# Exploring a minibinder's interface with a Bacillus helix-turn-helix protein

Our target is an HTH cro/C1-type domain-containing protein from the Bacillus cereus group, and the sequence may represent just one domain of it.

Target: MEKGSSRFRRDTWMKLIALGGSEDEFEVAYARVIGTLVRYRIEKELTQSELAERSGLSVTTISNIESLHSVPSLKNYLKYVRGLDVEFGFRKRG

Our starting design, a 66-residue minibinder: SEEEEVKRILRELAKEPVRIDLRRYYYSREGVIRAGRFLRRLFRKYGVKARVTVDLNTLTITITPQ

The predicted pose of the binder on its target:
């Protein structure tokens, strides 16, 4: 029986990642982006090691990104996103 | 607020022992180590006392009251 662990679901984990940033609005926004991408990895059932192989990044780099340990270079961020096979774009406001 | 939501979650997790199986979320060993550090950082940041223990044989994190 998983007592206590039934209170800890995937949604709880994703929420902690997405909301675990700082009071700085840009760090909060960044954490939300990372939380979303971690959700995509989990939904695709990709291990961090598999993502590292697909991205051309080390498992350490993937782990640092996903734990909000440090902000990756833009190049490494793009490799991470590419490894998830996620398309992204820009929309001009106004 | 989002900060209050995080704090509420951390307090709930710290009330009694909780085990998180990160294999269910497809984490690698290094990922589990870093996730443990992330949780410790959160508990410290929001002033919630808890012990975070990492078990690499089962790829789990245990949070216990402190």
């Amino acid at each position: 029986m998983e007592k206590g662990s039934s209170r800890f679901r995937r949604d709880t984990w994703m929420k902690l990642i997405a909301l675990g940033g700082s009071e700085d609005e840009f760090e909060v926004a960044y954490a939300r982006v990372i939380g979303t991408l971690v959700r995509y990895r989990i939904e695709k059932e990709l291990t961090q090691s598999e993502l590292a192989e697909r991205s051309g990044l080390s498992v350490t780099t993937i782990s640092n990104i996903e734990s909000l340990h440090s902000v990756p270079s833009l190049k490494n961020y793009l490799k991470y996103v590419r490894g998830l096979d996620v398309e992204f774009g820009f929309r001009k406001r106004g | 607020s989002e900060e209050e939501e995080v704090k509420r979650i951390l307090r709930e997790l710290a009330k009694e022992p909780v085990r998180i199986d990160l294999r269910r979320y497809y984490y690698s060993r290094e990922g589990v180590i870093r996730a443990g550090r992330f949780l410790r950082r959160l508990f410290r940041k929001y002033g919630v006392k808890a012990r975070v223990t990492v078990d690499l044989n089962t790829l789990t994190i245990t949070i216990t009251p402190q």

The site spans a target helix bearing Trp13, Leu16 and Leu19, the nearby loop residue Phe8, and more polar stretches around Gln48 and Ser63. All the structures here are computed, and every change in binding is a prediction rather than a measurement. Each mutant is made from the best design so far, which we call the parent, and compared with it.

## p.Tyr27Ser and p.Arg34Glu

We begin with paired replacements. The binder's loop residue Tyr27 hydrogen-bonds to target Trp13 and lies against it and Gln48, while Arg34, in the binder's second helix, meets target Ser63 and hydrogen-bonds to Asn64.

The mutant scores far below the parent, with no reliable placement on the target. Either removing the ring or reversing the charge could be responsible.

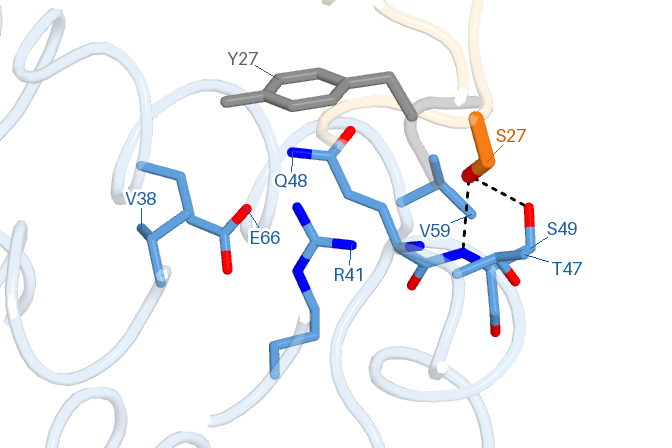
p.Tyr27Ser near target Arg41, Gln48 and Glu66, with the old side chain gray, the new one orange and target residues blue. These views use one predicted model apiece and draw its polar contacts as dashes; only those that persist from model to model count as bonds in the text.

## p.Phe38Val

Phe38, in the binder's second helix, rests against target Trp13, Leu16, Ile17 and Ser67. Valine brings a large predicted loss, and the complex becomes uncertain. A short, branched side chain probably cannot span this largely hydrophobic patch.

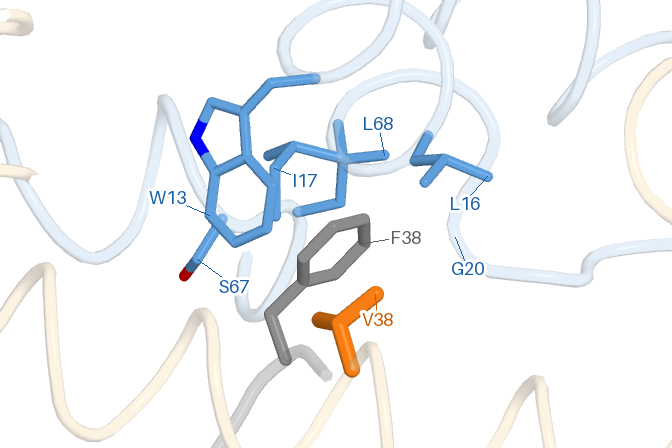
p.Phe38Val beside target Trp13, Leu16, Ile17 and Ser67.

## p.Val6Tyr

In the binder's first helix, Val6 touches target Leu19. With tyrosine here, the design is much less likely to bind, by the model. No dependable arrangement emerges, perhaps because the ring is too bulky for the space between the helices.

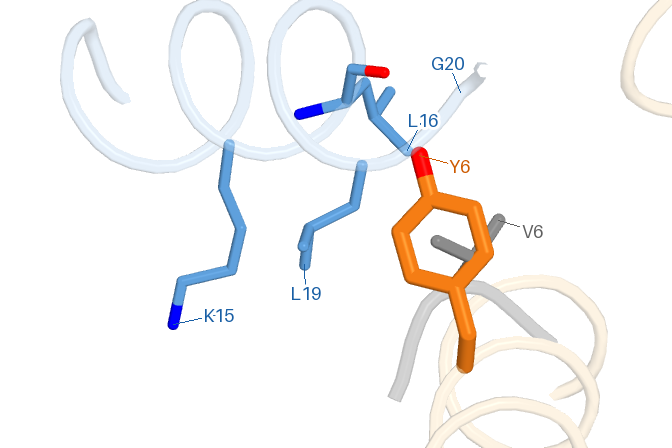
p.Val6Tyr overlaid on the parent's pose, near target Lys15, Leu16 and Leu19.

## p.Glu12Val

Further along that helix, binder Glu12 hydrogen-bonds through its backbone to target Arg7. The valine mutant scores above the parent and takes its place. Val12 has no persistent contact with the target, so the contacts leave this gain unexplained.

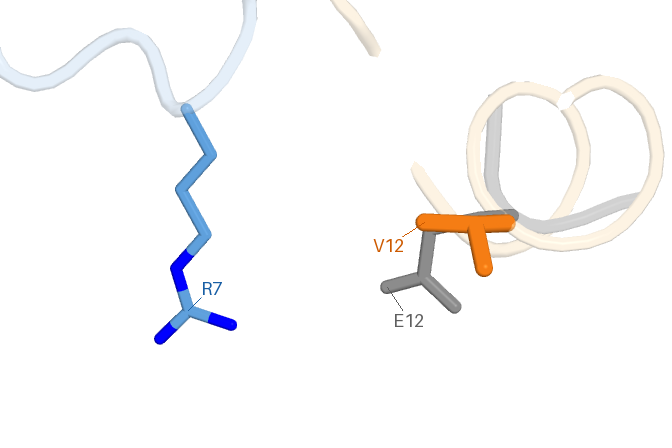
p.Glu12Val beside target Arg7.

## p.Val18Ile and p.Tyr46Phe

Val18, on the binder's first strand, grazes target Phe8, and Tyr46, in its second helix, hydrogen-bonds to target Ser22. This mutant scores about level with the parent, which we keep.

Ile18 reaches target Gly4 and Arg7, while Phe46, lacking the hydroxyl, loses its hold. Elsewhere, contacts form with target Arg7 and Phe8, and some with Leu19 and Trp13 lapse. These changes may offset one another.

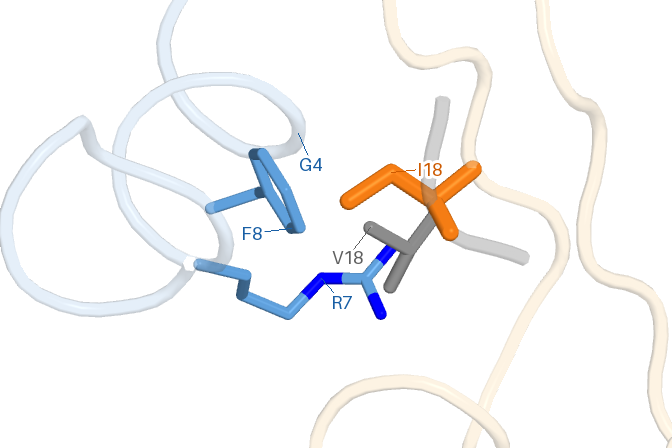
p.Val18Ile near target Gly4, Arg7 and Phe8.

## p.Glu30Arg

Glu30, early in the binder's second helix, leans on target Val59. The arginine mutant is far inferior by the score, and its placement is unresolved. Glutamate generally suits the start of a helix, so a longer, positive side chain may disturb the binder as well as the interface.

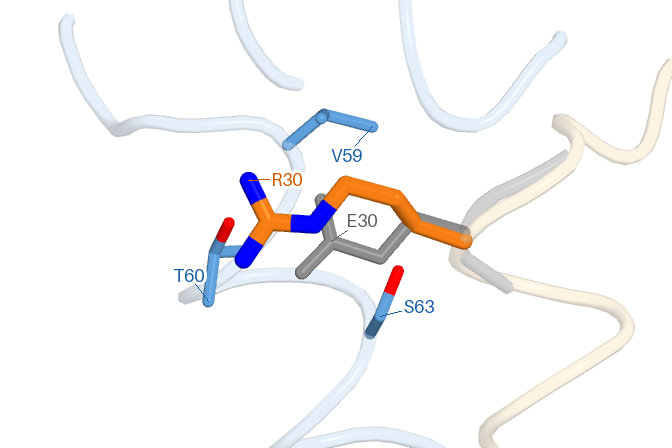
p.Glu30Arg overlaid on the parent's pose, near target Val59, Thr60 and Ser63.

## p.Ser28Leu and p.Gly31Thr

The binder's loop residue Ser28 hydrogen-bonds to target Gln48 and Ser49, and the backbone of Gly31, in the following helix, bonds to target Ser63. Together the replacements give a large predicted loss and no trustworthy complex. Both add bulk where the chains come close, so crowding is plausible, though we cannot separate their effects.

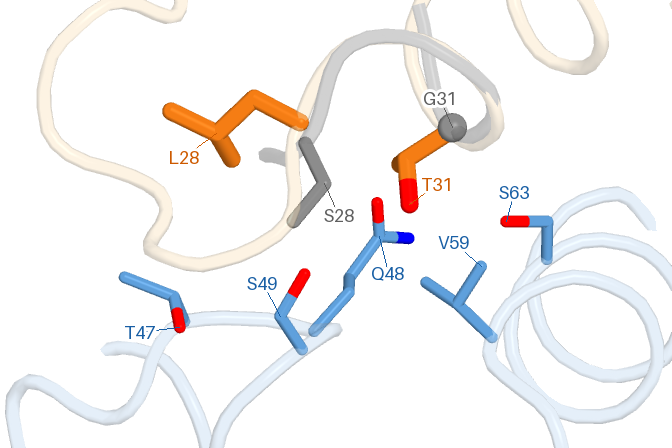
p.Ser28Leu and p.Gly31Thr overlaid on the parent's pose, near target Gln48, Ser49 and Ser63.

## p.Tyr27Met

Now binder Tyr27 changes alone, putting methionine in place of the ring that meets target Trp13 and Gln48. The mutant scores far below the parent and cannot be positioned with confidence. A flexible hydrophobic chain apparently cannot substitute for tyrosine's flat ring and hydroxyl.

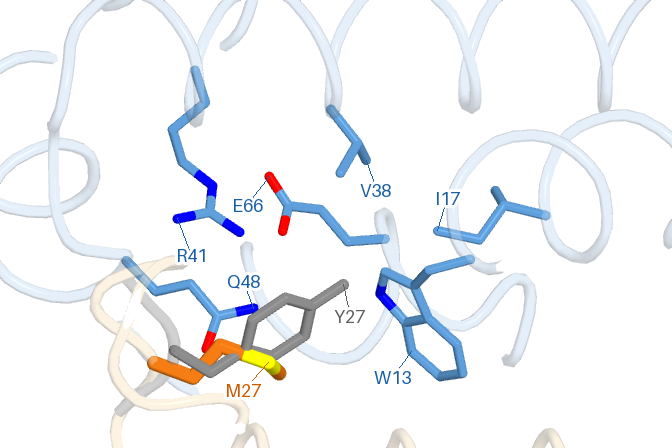
p.Tyr27Met overlaid on the parent's pose, near target Trp13, Arg41 and Gln48.

## p.Arg19Glu and p.Tyr26Gly

Arg19, on the binder's first strand, has no lasting target contact. Loop residue Tyr26 covers target Ile42, Glu45, Leu46 and Thr47, and its backbone bonds to Arg41 and Gln48. By the model, the mutant is more likely to bind, and both replacements carry forward.

Glu19 just brushes target Phe8, and Gly26 keeps only the backbone bond to Gln48. Binder Ser28 turns its side-chain bonding from target Ser49 to Gln48, while binder Glu30 leaves Val59. Glycine may let the loop settle differently, or the new charge may help; neither is tested alone.

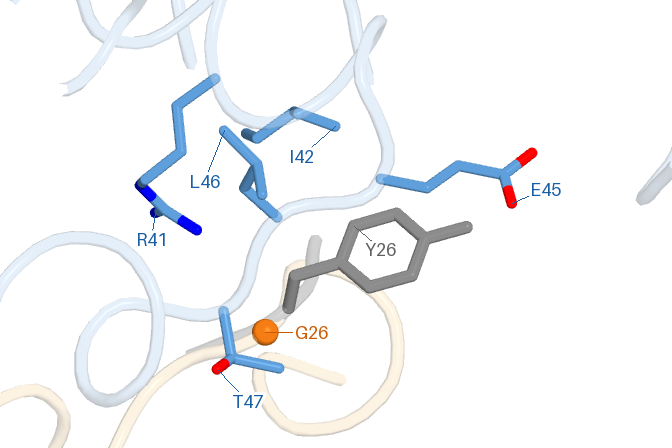
p.Tyr26Gly beside target Ile42, Glu45, Leu46 and Thr47.

## p.Tyr27Trp

Binder Tyr27, still bonded to target Trp13 and lying against Gln48, now becomes tryptophan. The predicted loss is large, and no convincing complex forms. Since methionine also fares poorly, the site seems to need tyrosine's particular shape and hydroxyl more than general hydrophobic bulk.

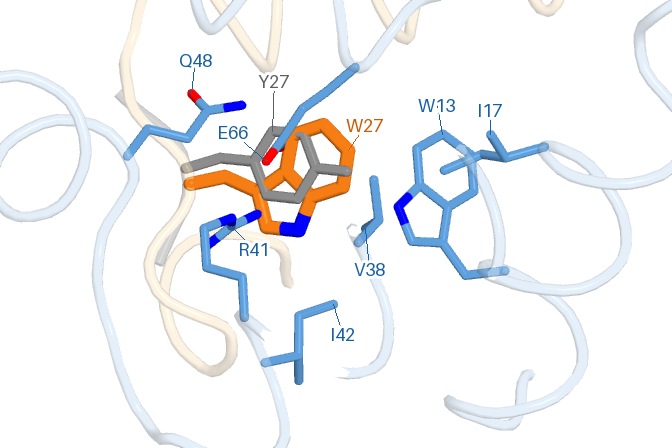
p.Tyr27Trp overlaid on the parent's pose, near target Trp13, Arg41 and Gln48.

## p.Pro17Gln

Pro17, in the loop after the binder's first helix, makes a backbone hydrogen bond to target Arg7. Glutamine is inferior by the score. It keeps no regular target contact, and losing that bond may contribute, though the evidence is thin.

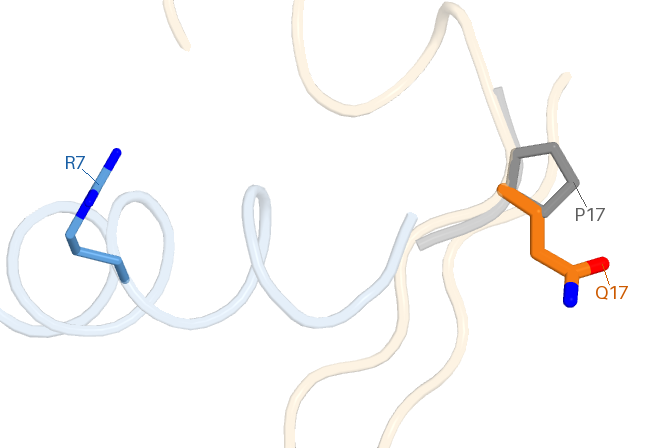
p.Pro17Gln beside target Arg7.

## p.Glu2Leu

At the start of the binder's first helix, Glu2 touches target Leu19 and forms a salt bridge with Arg32. The leucine mutant scores below the parent.

Leu2 meets target Leu19 and Val28, and binder Tyr46 bonds to target Ser22, but the salt bridge is gone. The charge pair appears to be worth more than the added hydrophobic contact.

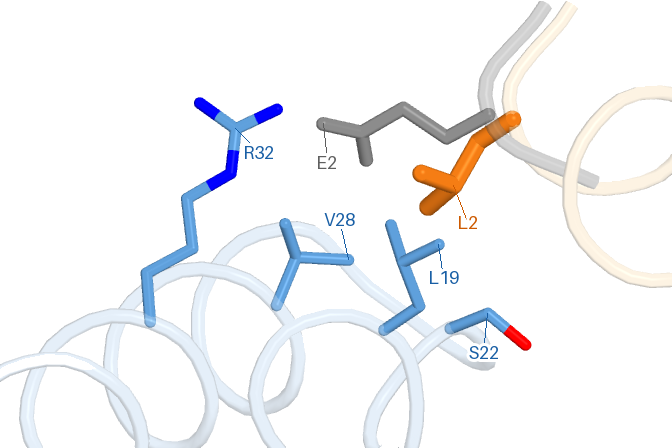
p.Glu2Leu near target Leu19, Val28 and Arg32.

## p.Tyr25Met

The binder's loop residue Tyr25 nestles among target Arg10, Trp13 and Ile42. Its hydroxyl bonds to the backbone of Arg10, and its own backbone bonds to Arg41. Methionine gives a predicted gain, making this mutant the parent.

Met25 keeps all those contacts except the hydroxyl's bond. A flexible side chain may fit this recess well enough to outweigh that loss.

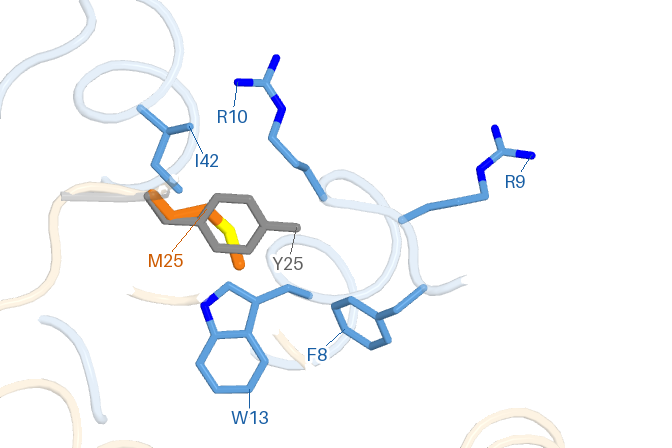
p.Tyr25Met among target Arg10, Trp13 and Ile42.

## p.Phe38Ile

We return to binder Phe38, which now touches target Gly20 along with Trp13, Leu16, Ile17 and Ser67. With isoleucine, binding is far less likely by the model, and the placement is unreliable. Like valine, isoleucine branches near the backbone and probably lacks the ring's reach.

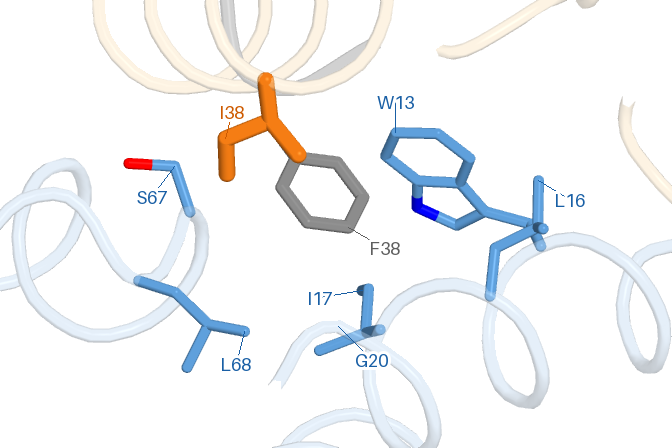
p.Phe38Ile overlaid on the parent's pose, near target Trp13, Leu16 and Ile17.

## p.Met25Phe and p.Leu39Ile

Binder Met25 sits among target Arg10, Trp13 and Ile42, and Leu39, in the second helix, also touches Trp13. This mutant is far inferior by the score.

Both new residues keep the same partners, so the contacts do not explain the drop. A rigid ring at 25 or altered branching at 39 could strain the fit, but we cannot say which.

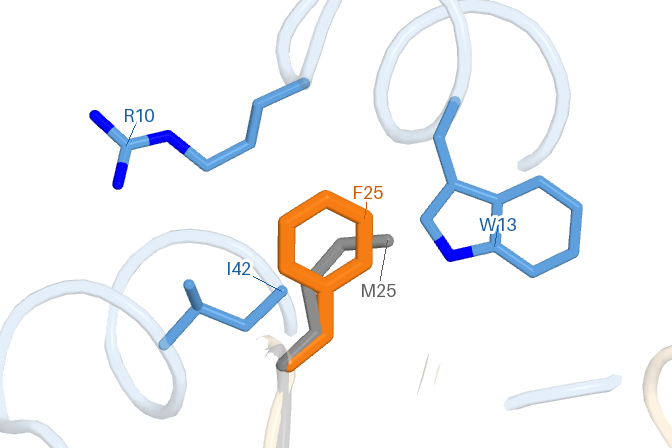
p.Met25Phe among target Arg10, Trp13 and Ile42.

## p.Arg34Asn

In the binder's second helix, Arg34 lies against target Ser63 and His69 and hydrogen-bonds to Asn64. Asparagine leaves the score essentially unchanged, so the parent stays.

Asn34 bonds to both Ser63 and Asn64, and the backbone of binder Glu30 picks up Ser63. This polar patch seems to accept a neutral hydrogen-bonding partner about as readily as a positive one.

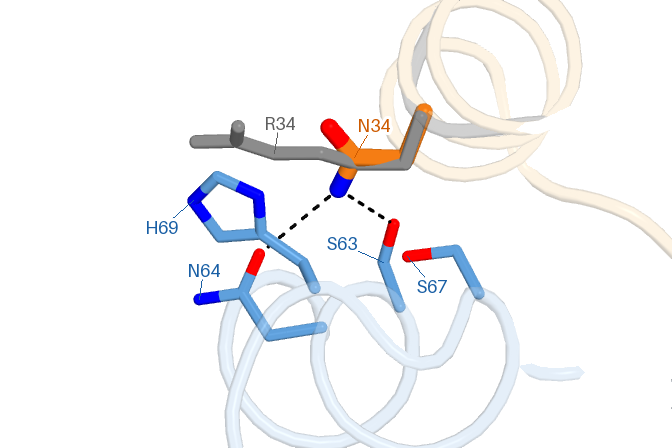
p.Arg34Asn near target Ser63, Asn64 and His69.

## p.Phe38Lys

Lysine now replaces the binder's Phe38 ring over target Trp13, Leu16, Ile17, Gly20 and Ser67. The result is a predicted loss, though a smaller one than with valine or isoleucine.

Lys38 bonds to the backbone of target Leu16, Ile17 and Leu19. Some contacts appear elsewhere, but binder Leu13, Val18 and Ile20 all release target Phe8. Lysine's length may let it find polar partners without making up for the ring's hydrophobic coverage.

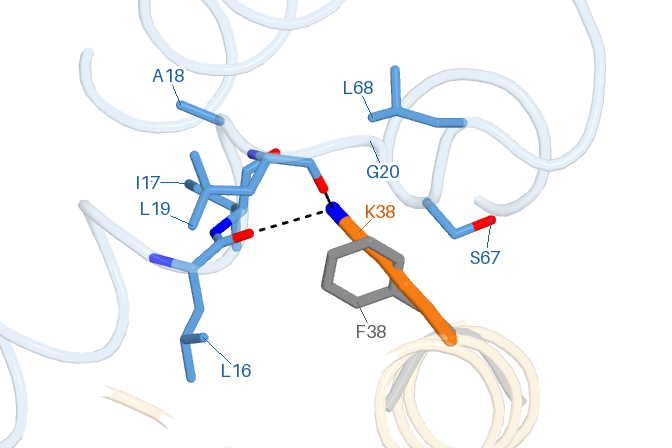
p.Phe38Lys near target Leu16, Ile17 and Leu19.

## p.Pro17Arg

In the current parent, the binder's loop residue Pro17 only skims target Gly4, Ser5 and Ser6. The arginine mutant scores about the same, and we keep proline.

Arg17 lightly brushes Ser5 and Ser6. Proline is therefore not indispensable, and the earlier loss with glutamine may reflect that side chain or its different parent.

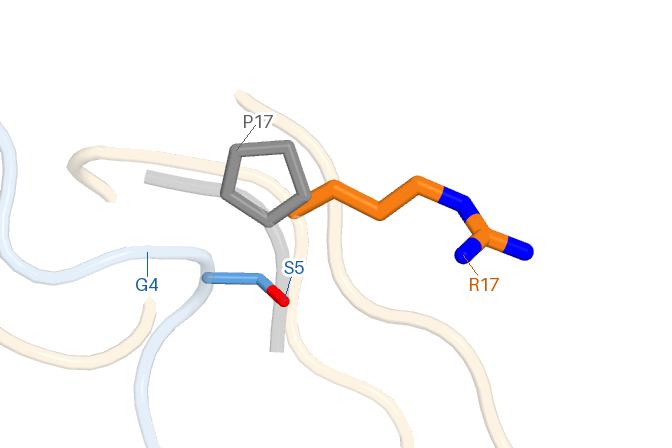
p.Pro17Arg near target Gly4 and Ser5.

## What this target wants from a binder

The best design carries p.Glu12Val, p.Arg19Glu, p.Tyr25Met and p.Tyr26Gly. It scores far above the start, with a confidently predicted interface.

Final design: SEEEEVKRILRVLAKEPVEIDLRRMGYSREGVIRAGRFLRRLFRKYGVKARVTVDLNTLTITITPQ

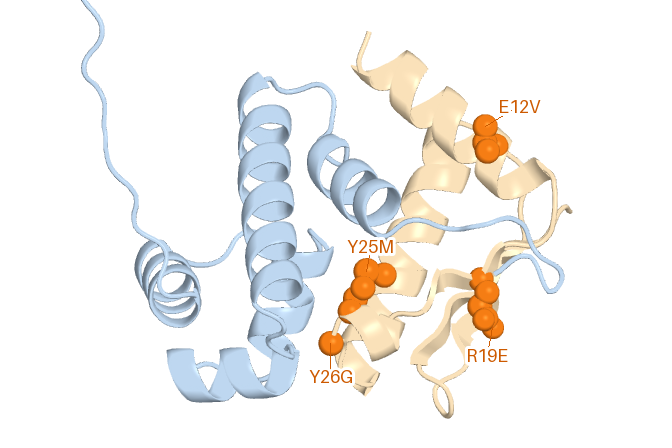
The whole final complex, with the target pale blue, the binder pale orange and side chains that differ from the start as orange spheres.

The predictions favor an interface built around target Trp13. On the binder, that means tyrosine at 27 for ring contact and a hydrogen bond, phenylalanine at 38 to extend across target Leu16 and Ile17, and flexible methionine at 25. Binder Leu22, Ala35 and Leu39 complete this cluster, while Leu13, Val18 and Ile20 cover target Phe8.

Around that core, the model prefers glutamate at binder position 2 to pair with target Arg32, compact valine at 6, and glutamate over arginine at 30. Position 34 accepts arginine or asparagine. Valine is favored at 12 for unclear reasons, and Glu19 and Gly26 are supported only as a pair.

The predictions argue against replacing the rings at binder positions 27 and 38, adding a large ring at 6, enlarging 28 and 31 together, or combining Phe25 with Ile39.